# Nanobody variants against tubulin-specific chaperone A

Target, tubulin-specific chaperone A from Leotiomycetes: MAPPTPLAIATSSVNRLIKEEASYHKELSSQEARLAKLQDSTQEDENAEYQLKQERTAIEETRAVFPPLRQRIEDALEKLKDQLEAGQANGASEAEITAATETIENAKLAVSKK

Starting nanobody, numbered sequentially along its chain: QVQLVESGGALVQPGGSLRLSCAASGFSGDILAARWYRQAPGKEREWVAGIMRLMPTGSYEDSVKGRFTISRDDARNTVYLQMNSLKPEDTAVYYCAALVQDYDPDEDDQDYWGQGTQVTVSS

Predicted structure:
Amino acid sequence: MAPPTPLAIATSSVNRLIKEEASYHKELSSQEARLAKLQDSTQEDENAEYQLKQERTAIEETRAVFPPLRQRIEDALEKLKDQLEAGQANGASEAEITAATETIENAKLAVSKK
Amino acid sequence: QVQLVESGGALVQPGGSLRLSCAASGFSGDILAARWYRQAPGKEREWVAGIMRLMPTGSYEDSVKGRFTISRDDARNTVYLQMNSLKPEDTAVYYCAALVQDYDPDEDDQDYWGQGTQVTVSS
């Protein structure tokens, strides 16, 4: 029985958070596309205006997830850096070190965006 | 294969309560966001409530605020909608939609929809 190492666990945790952020950006893009289609509609009735309000509210709520998500990425990144240092001292495989290093760079890029 | 199954819809009198469930299965991962929608006969589907993994408080359409509560049970991969003080205008088919993240890094996160559950509020 060979459980994943602490370094591999920390690497996966950061990658899942980065993937989660990308999924919310995709959701936001889909929401914005739907809003644009609703705004281009030639039908101007109460249902159309209600749908516009609902879509704008959904967009605002999706945008609100990014600050707490960025904080979680930063926290997970700090833990990953600690585990990488420990793993290097304890003979972690080159594959684990490479994966962790790439993940750190991706997380730094994700966090530095506005 | 990911499936969302809604349950709990029923016929109730005005002022009554129902609890809807949306059970998600067929994946190893998390529900990142879940939303309840409803569609009354002859009307467009409308958003009712939503909850995101990172946001501890749900969000609500104005007409249901204070009456409906969305919640989640991550151990069961289930999302709930507690509906109190029901009114005839709440009559609709209620749908669950969820953004699901599989733990497999090669799997894309995707949105899934349930088949709906009927809620009828009639005096």

All structures and binding changes described here are computational predictions rather than experimental observations.

## CDR3, CDR1 and the target's Arg16–Glu27 stretch

The first design carried Gln101→Leu in the binder's CDR3, where glutamine hydrogen-bonded to the backbone of target Arg16 and lay against target Lys19. It was predicted to bind worse than the starting nanobody, which remained the running best. No reliable complex was modelled, but leucine's inability to form a side-chain hydrogen bond is a plausible cause.

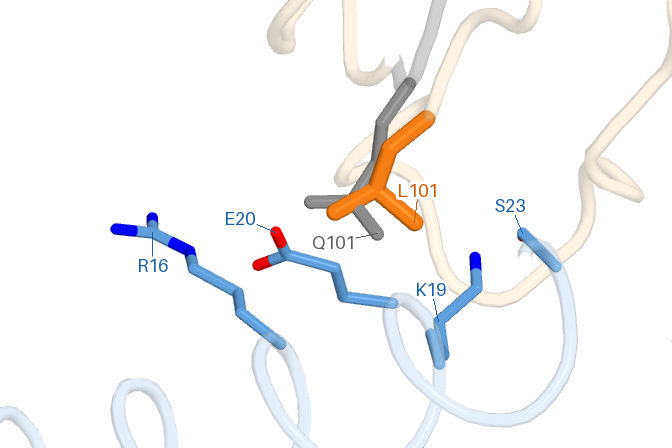
Gln101→Leu, with the old side chain in gray, the new one in orange, and target Arg16, Lys19, Glu20 and Ser23 in blue. Each close-up shows one of several predicted models, with close polar atoms joined by dashes; the text counts only contacts that most of the models share.

Ala33→Ile enlarged a CDR1 residue that had no consistent contact with the target. Predicted binding was stronger, and this design became the running best. Isoleucine reached target Tyr24 and Glu27, and the added packing probably outweighed losses elsewhere, including backbone hydrogen bonds from binder Leu32 and Trp47.

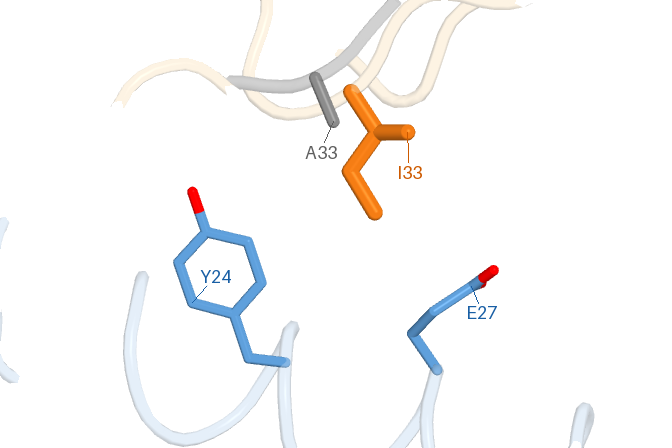
Ala33→Ile beside target Tyr24 and Glu27.

Asp109→Asn removed the charge from a CDR3 residue that formed a salt bridge with target Lys19, hydrogen-bonded to target Ser23 and packed against both. The mutation was computed to be favorable and joined Ile33 in the running best. Asparagine gave up the salt bridge but kept the Lys19 packing and Ser23 hydrogen bond, while binder Gln101 gained a bond to the backbone of target Glu20. A neutral amide may be easier to bury here than a carboxylate.

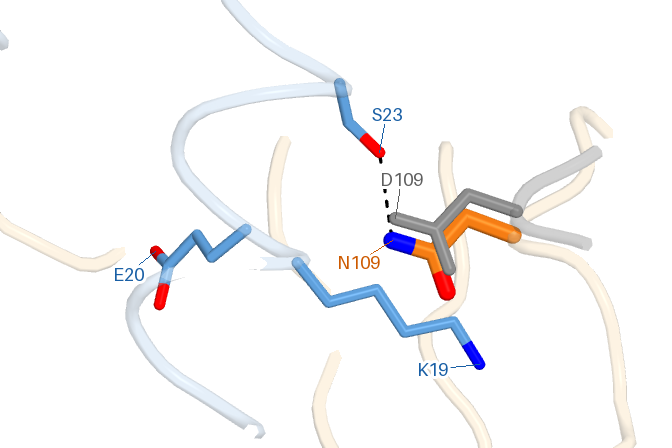
Asp109→Asn with target Lys19, Glu20 and Ser23.

Tyr103→Glu replaced a CDR3 ring that rested on target Arg16. The design was a much poorer predicted binder than the running best. Despite its complementary charge, glutamate scarcely reached the arginine, and neighboring loop contacts rearranged. Arg16 apparently offered more as a packing surface than as a charge partner.

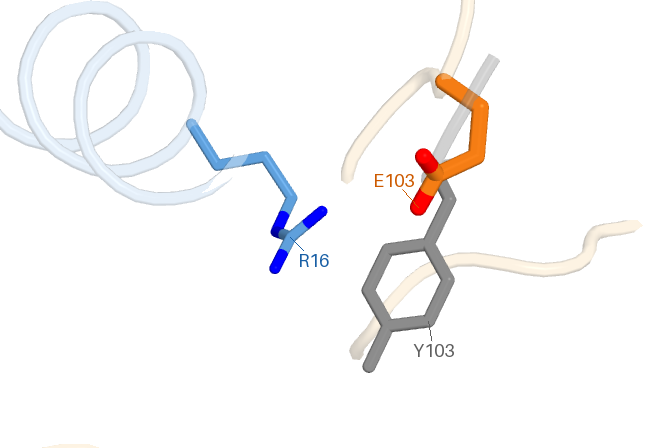
Tyr103→Glu next to target Arg16.

## CDR2 and the loops around target Glu20

Met52→Ile/Ser59→Met altered CDR2, where Met52 touched target Glu61, Thr62 and Val65, and Ser59 touched that same glutamate. Predicted binding was weaker, and the pair was not kept. Binder Ile52 exchanged target Thr62 for Tyr24, while binder Met59 stayed against the glutamate. Neither mutation was tested alone, so their effects could not be separated.

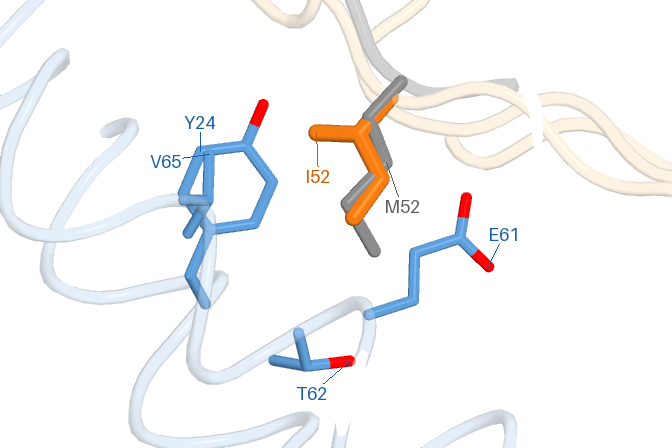
Met52→Ile among target Tyr24, Glu61, Thr62 and Val65.

Gln101→Leu was next made in the binder carrying Ile33 and Asn109, whose glutamine bonded to the backbones of target Arg16 and Glu20. This design was predicted to bind much worse. Leucine lay against target Lys19 and Glu20 without those hydrogen bonds, suggesting that nonpolar contact could not replace them.

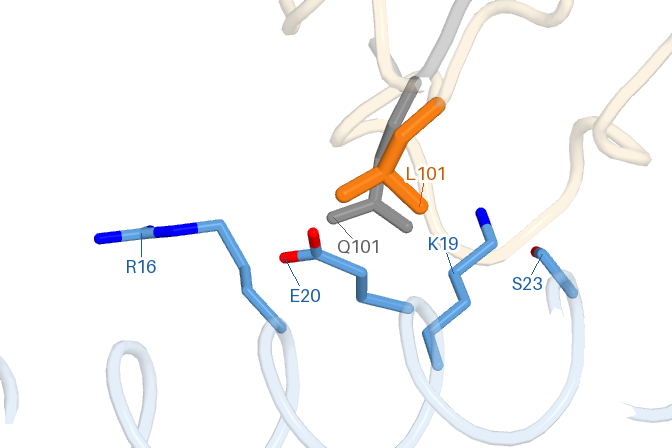
Gln101→Leu with target Arg16, Lys19, Glu20 and Ser23.

Leu54→Trp enlarged a CDR2 side chain nestled against target Val65, Leu69 and Arg72. Predicted binding was essentially unchanged, so leucine stayed. Tryptophan kept those partners, extended to target Leu17, Glu20 and Pro68, and hydrogen-bonded to Glu20. The contacts did not explain why this broader footprint brought no gain.

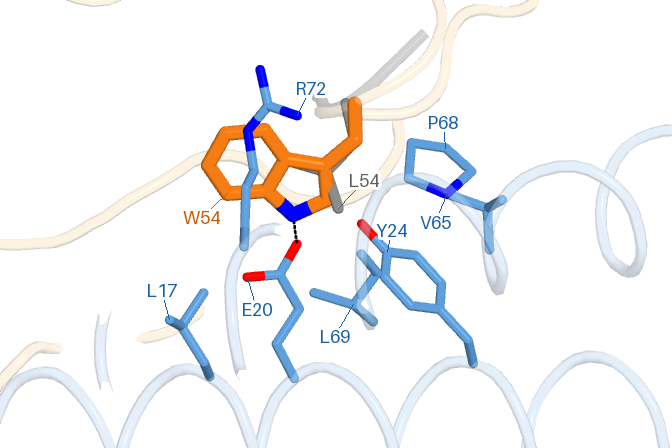
Leu54→Trp amid target Leu17, Glu20, Val65, Pro68, Leu69 and Arg72.

Leu32→His/Met52→Val changed a CDR1 leucine lying on target Glu20 and the CDR2 methionine that met target Glu61, Thr62 and Val65. The combination was computed to be highly unfavorable, and no dependable binding arrangement emerged. Reduced hydrophobic packing at either site could have been responsible.

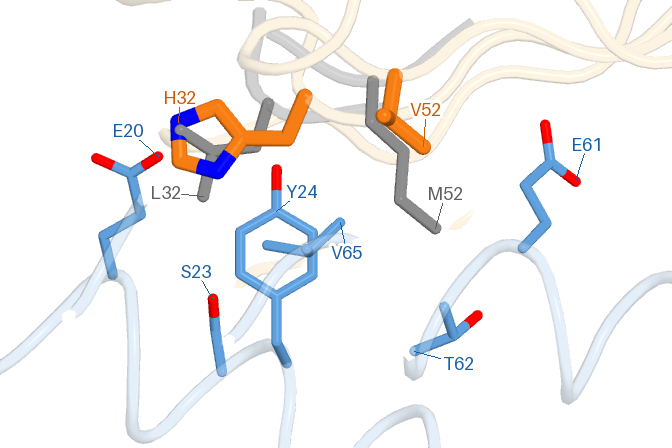
Leu32→His/Met52→Val with target Glu20, Ser23, Tyr24, Glu61, Thr62 and Val65.

## Around target Ser23 and Glu27

Leu99→Glu put an acid at a CDR3 position that only grazed target Ser23. The result was a poorer predicted binder. Glutamate hydrogen-bonded to Ser23 but also came near target Glu27, and repulsion between the acids probably cost more than the bond returned.

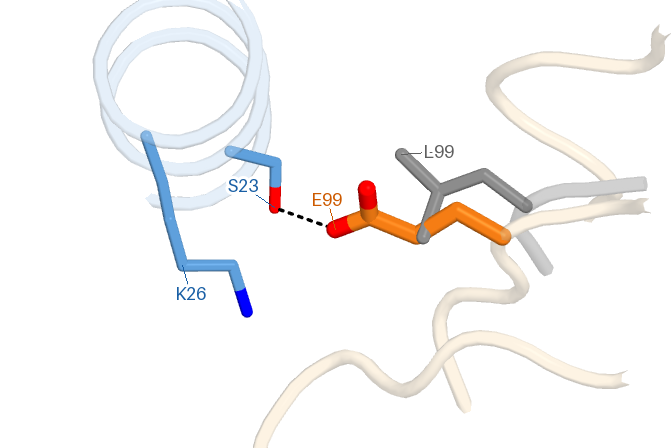
Leu99→Glu near target Ser23 and Lys26.

Ile33→Tyr replaced the CDR1 side chain packed against target Tyr24 and Glu27. The design was predicted to bind about as well as the running best, which kept isoleucine. Tyrosine instead touched and hydrogen-bonded to target Glu61, while binder Arg35 lost its salt bridge to target Glu27. The gains and losses may have cancelled.

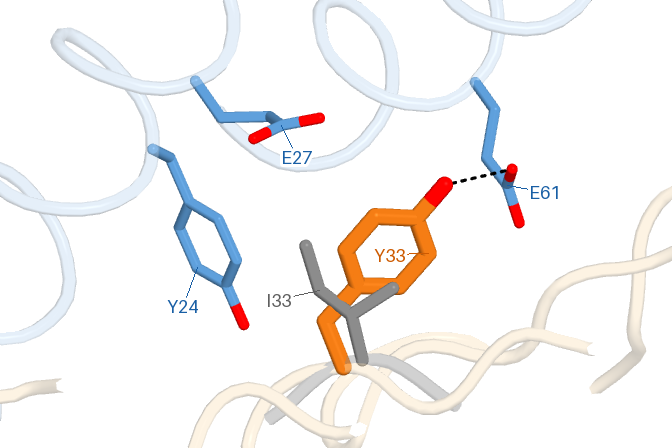
Ile33→Tyr with target Tyr24, Glu27 and Glu61.

## The loops across both target helical segments

Pro56→Arg introduced a charge at a CDR2 position with no persistent target partner. The mutation was computed to be neutral and was not retained. Arginine found no lasting partner either, consistent with a position outside the contact surface.

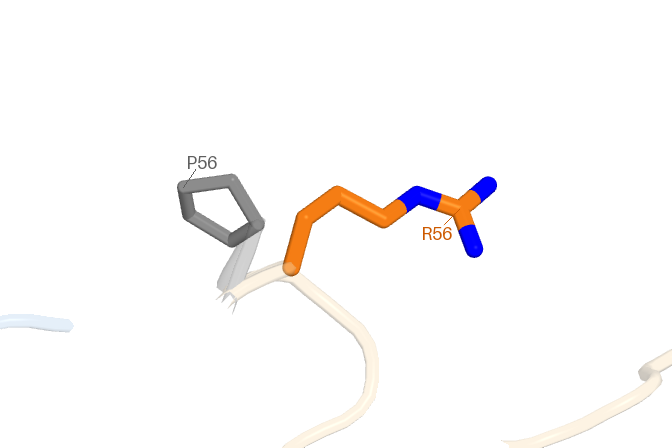
Pro56→Arg, with no target residue close enough to be drawn.

Leu32→Phe/Leu99→Phe placed rings where binder Leu32 met target Glu20 and binder Leu99 brushed target Ser23. Predicted binding was far weaker, and the nanobody could not be placed on the target with confidence. Crowding was a possible cause, although neither ring could be singled out.

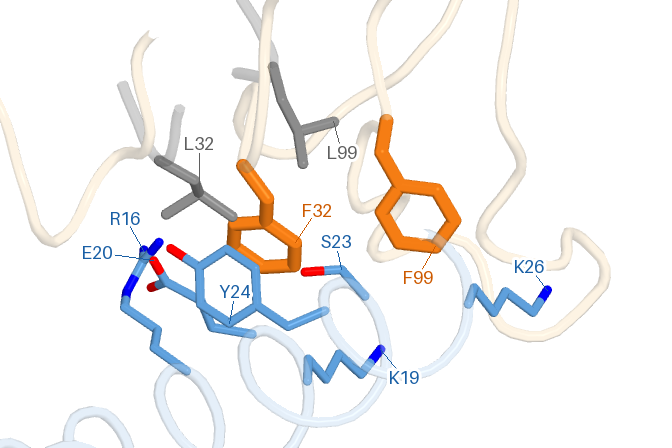
Leu32→Phe/Leu99→Phe with target Arg16, Lys19, Glu20, Ser23, Tyr24 and Lys26.

Gln101→Tyr exchanged the CDR3 amide bonded to the backbones of target Arg16 and Glu20 for a phenol. This was a much poorer predicted binder, with no trustworthy model of the complex. Tyrosine can donate a hydrogen bond, but its long, rigid side chain presumably could not reproduce glutamine's geometry.

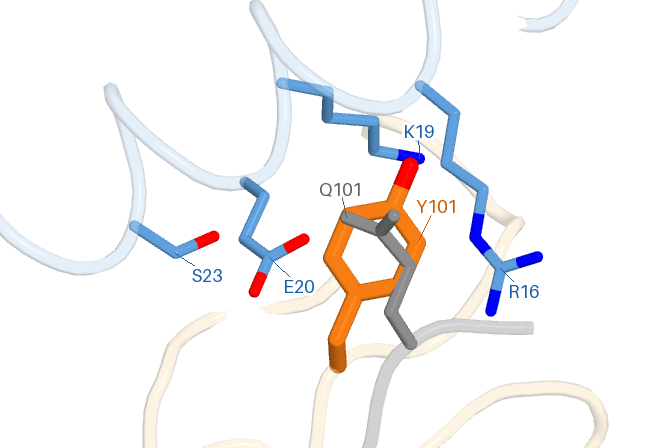
Gln101→Tyr beside target Arg16, Lys19, Glu20 and Ser23.

Leu54→Tyr changed the CDR2 leucine that contacted target Val65, Leu69 and Arg72. The design was predicted to bind worse. Like tryptophan, tyrosine hydrogen-bonded to target Glu20, but it lost the Val65 contact that leucine and tryptophan shared. That hydrophobic contact may have mattered more than the added bond.

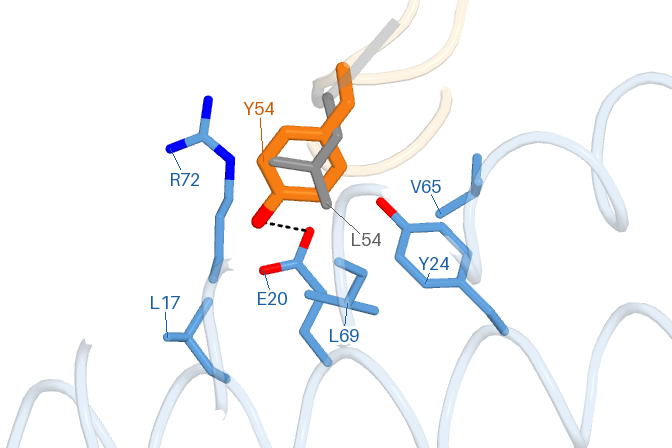
Leu54→Tyr amid target Leu17, Glu20, Tyr24, Val65, Leu69 and Arg72.

Met55→Leu/Pro105→Ser changed a CDR2 methionine resting on target Ala64 and Val65, and a CDR3 proline whose backbone hydrogen-bonded to target Lys19. The design was a better predicted binder and became the running best. Leucine packed against target Glu61 and Ala64, and serine preserved the backbone bond. These modest shifts did not reveal which mutation helped, or why.

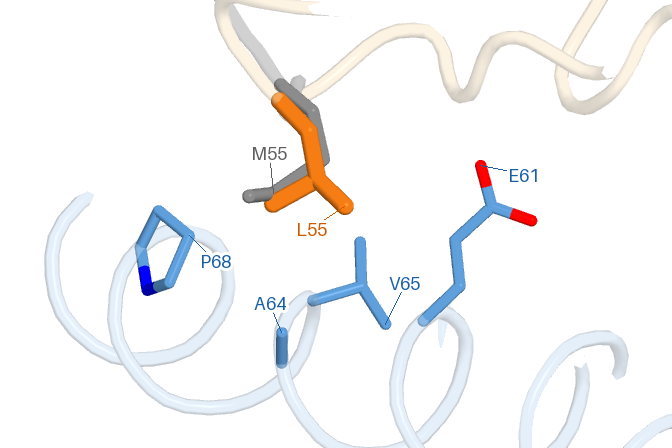
Met55→Leu with target Glu61, Ala64, Val65 and Pro68.

## Along target Arg16–Tyr24

Tyr103→Trp enlarged the CDR3 ring lying on target Arg16. Predicted binding stayed about the same, and tyrosine was retained. Tryptophan also lay against Arg16, which, together with the glutamate result, suggested that either aromatic face could supply the packing.

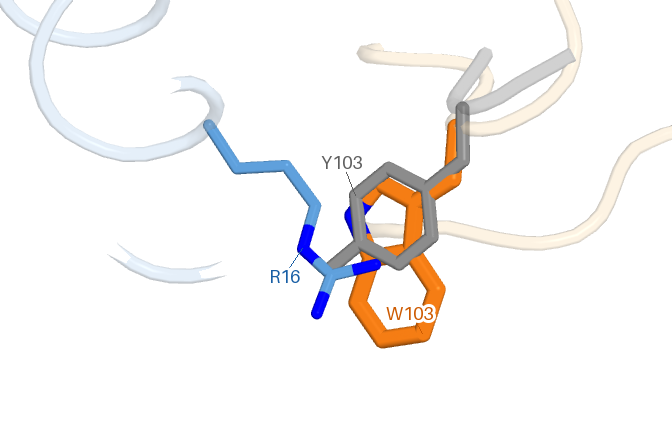
Tyr103→Trp next to target Arg16.

Leu32→Tyr altered the CDR1 leucine, which by now touched both Glu20 and Tyr24 of the target. The mutation was computed to be strongly unfavorable. Tyrosine kept those partners and added target Ser23, but hydrogen bonds from binder Glu61, Gln101 and Ser105 to target Tyr50, Arg16 and Lys19, respectively, disappeared. The larger side chain may have pushed the nanobody out of register.

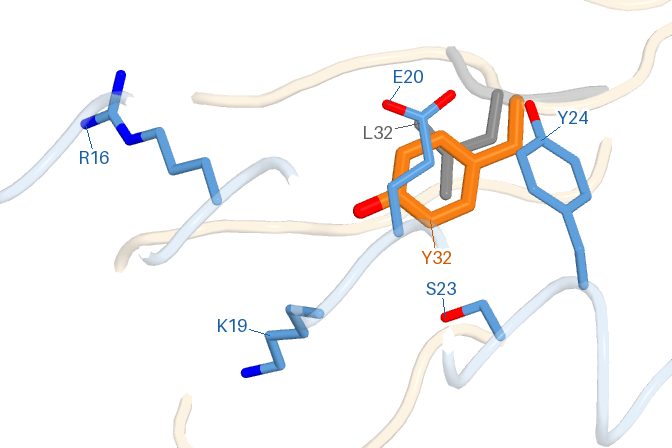
Leu32→Tyr with target Arg16, Lys19, Glu20, Ser23 and Tyr24.

Gln101→Gly removed the CDR3 side chain that bonded to the backbone of target Arg16 and leaned on target Lys19. Predicted binding was weaker than for the running best. Glycine made no stable contact, and binder Leu32 and Ile33 lost their packing against target Tyr24 and Glu27, respectively. The glutamine thus appeared to help seat CDR1 as well as its own loop.

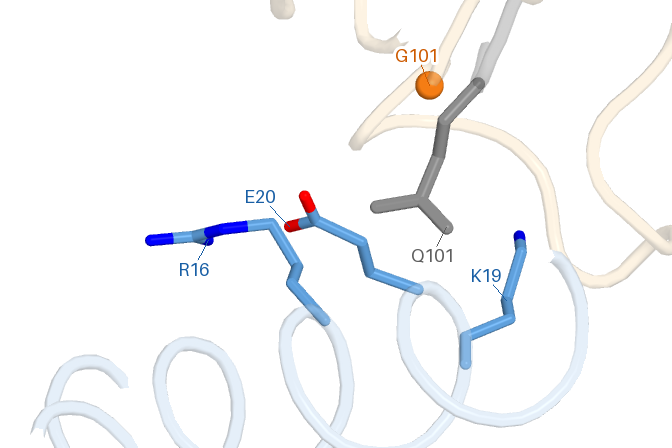
Gln101→Gly beside target Arg16, Lys19 and Glu20.

## The whole interface

The best design overall carried Ala33→Ile/Met55→Leu/Pro105→Ser/Asp109→Asn. It was predicted to bind far better than the starting nanobody, and its interface was modelled with confidence.

Its sequence: QVQLVESGGALVQPGGSLRLSCAASGFSGDILIARWYRQAPGKEREWVAGIMRLLPTGSYEDSVKGRFTISRDDARNTVYLQMNSLKPEDTAVYYCAALVQDYDSDEDNQDYWGQGTQVTVSS

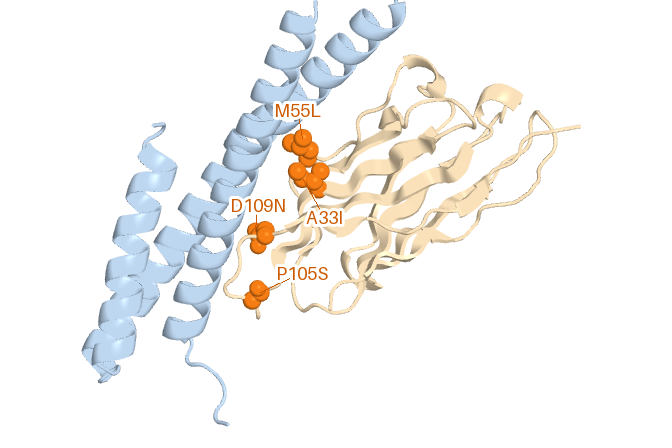
The complete complex, with the target in pale blue, the binder in pale orange and side chains that differ from the start as orange spheres.

Along the target's Arg16–Glu27 stretch, the predictions favored glutamine at binder position 101 to bond with the target backbone, an aromatic ring at 103 to cover Arg16, and neutral asparagine over aspartate at 109. In CDR1 they favored leucine at 32 and a side chain larger than alanine at 33, with isoleucine reaching target Tyr24 and Glu27.

On the target's Glu61–Arg72 stretch, they favored nonpolar packing from binder Met52, Leu54 and Leu55, although the evidence at 52 and 55 came only from paired mutations, with Leu55 accompanying Ser105. Modelled salt bridges from binder Arg35, Arg53 and Asp62 to target Glu27, Glu20 and Lys53, respectively, were also present, but those positions were never varied.

The predictions argued against replacing binder Gln101, placing a ring at 32, putting glutamate at 99 or 103, or trading position 54's contact with target Val65 for a hydrogen bond.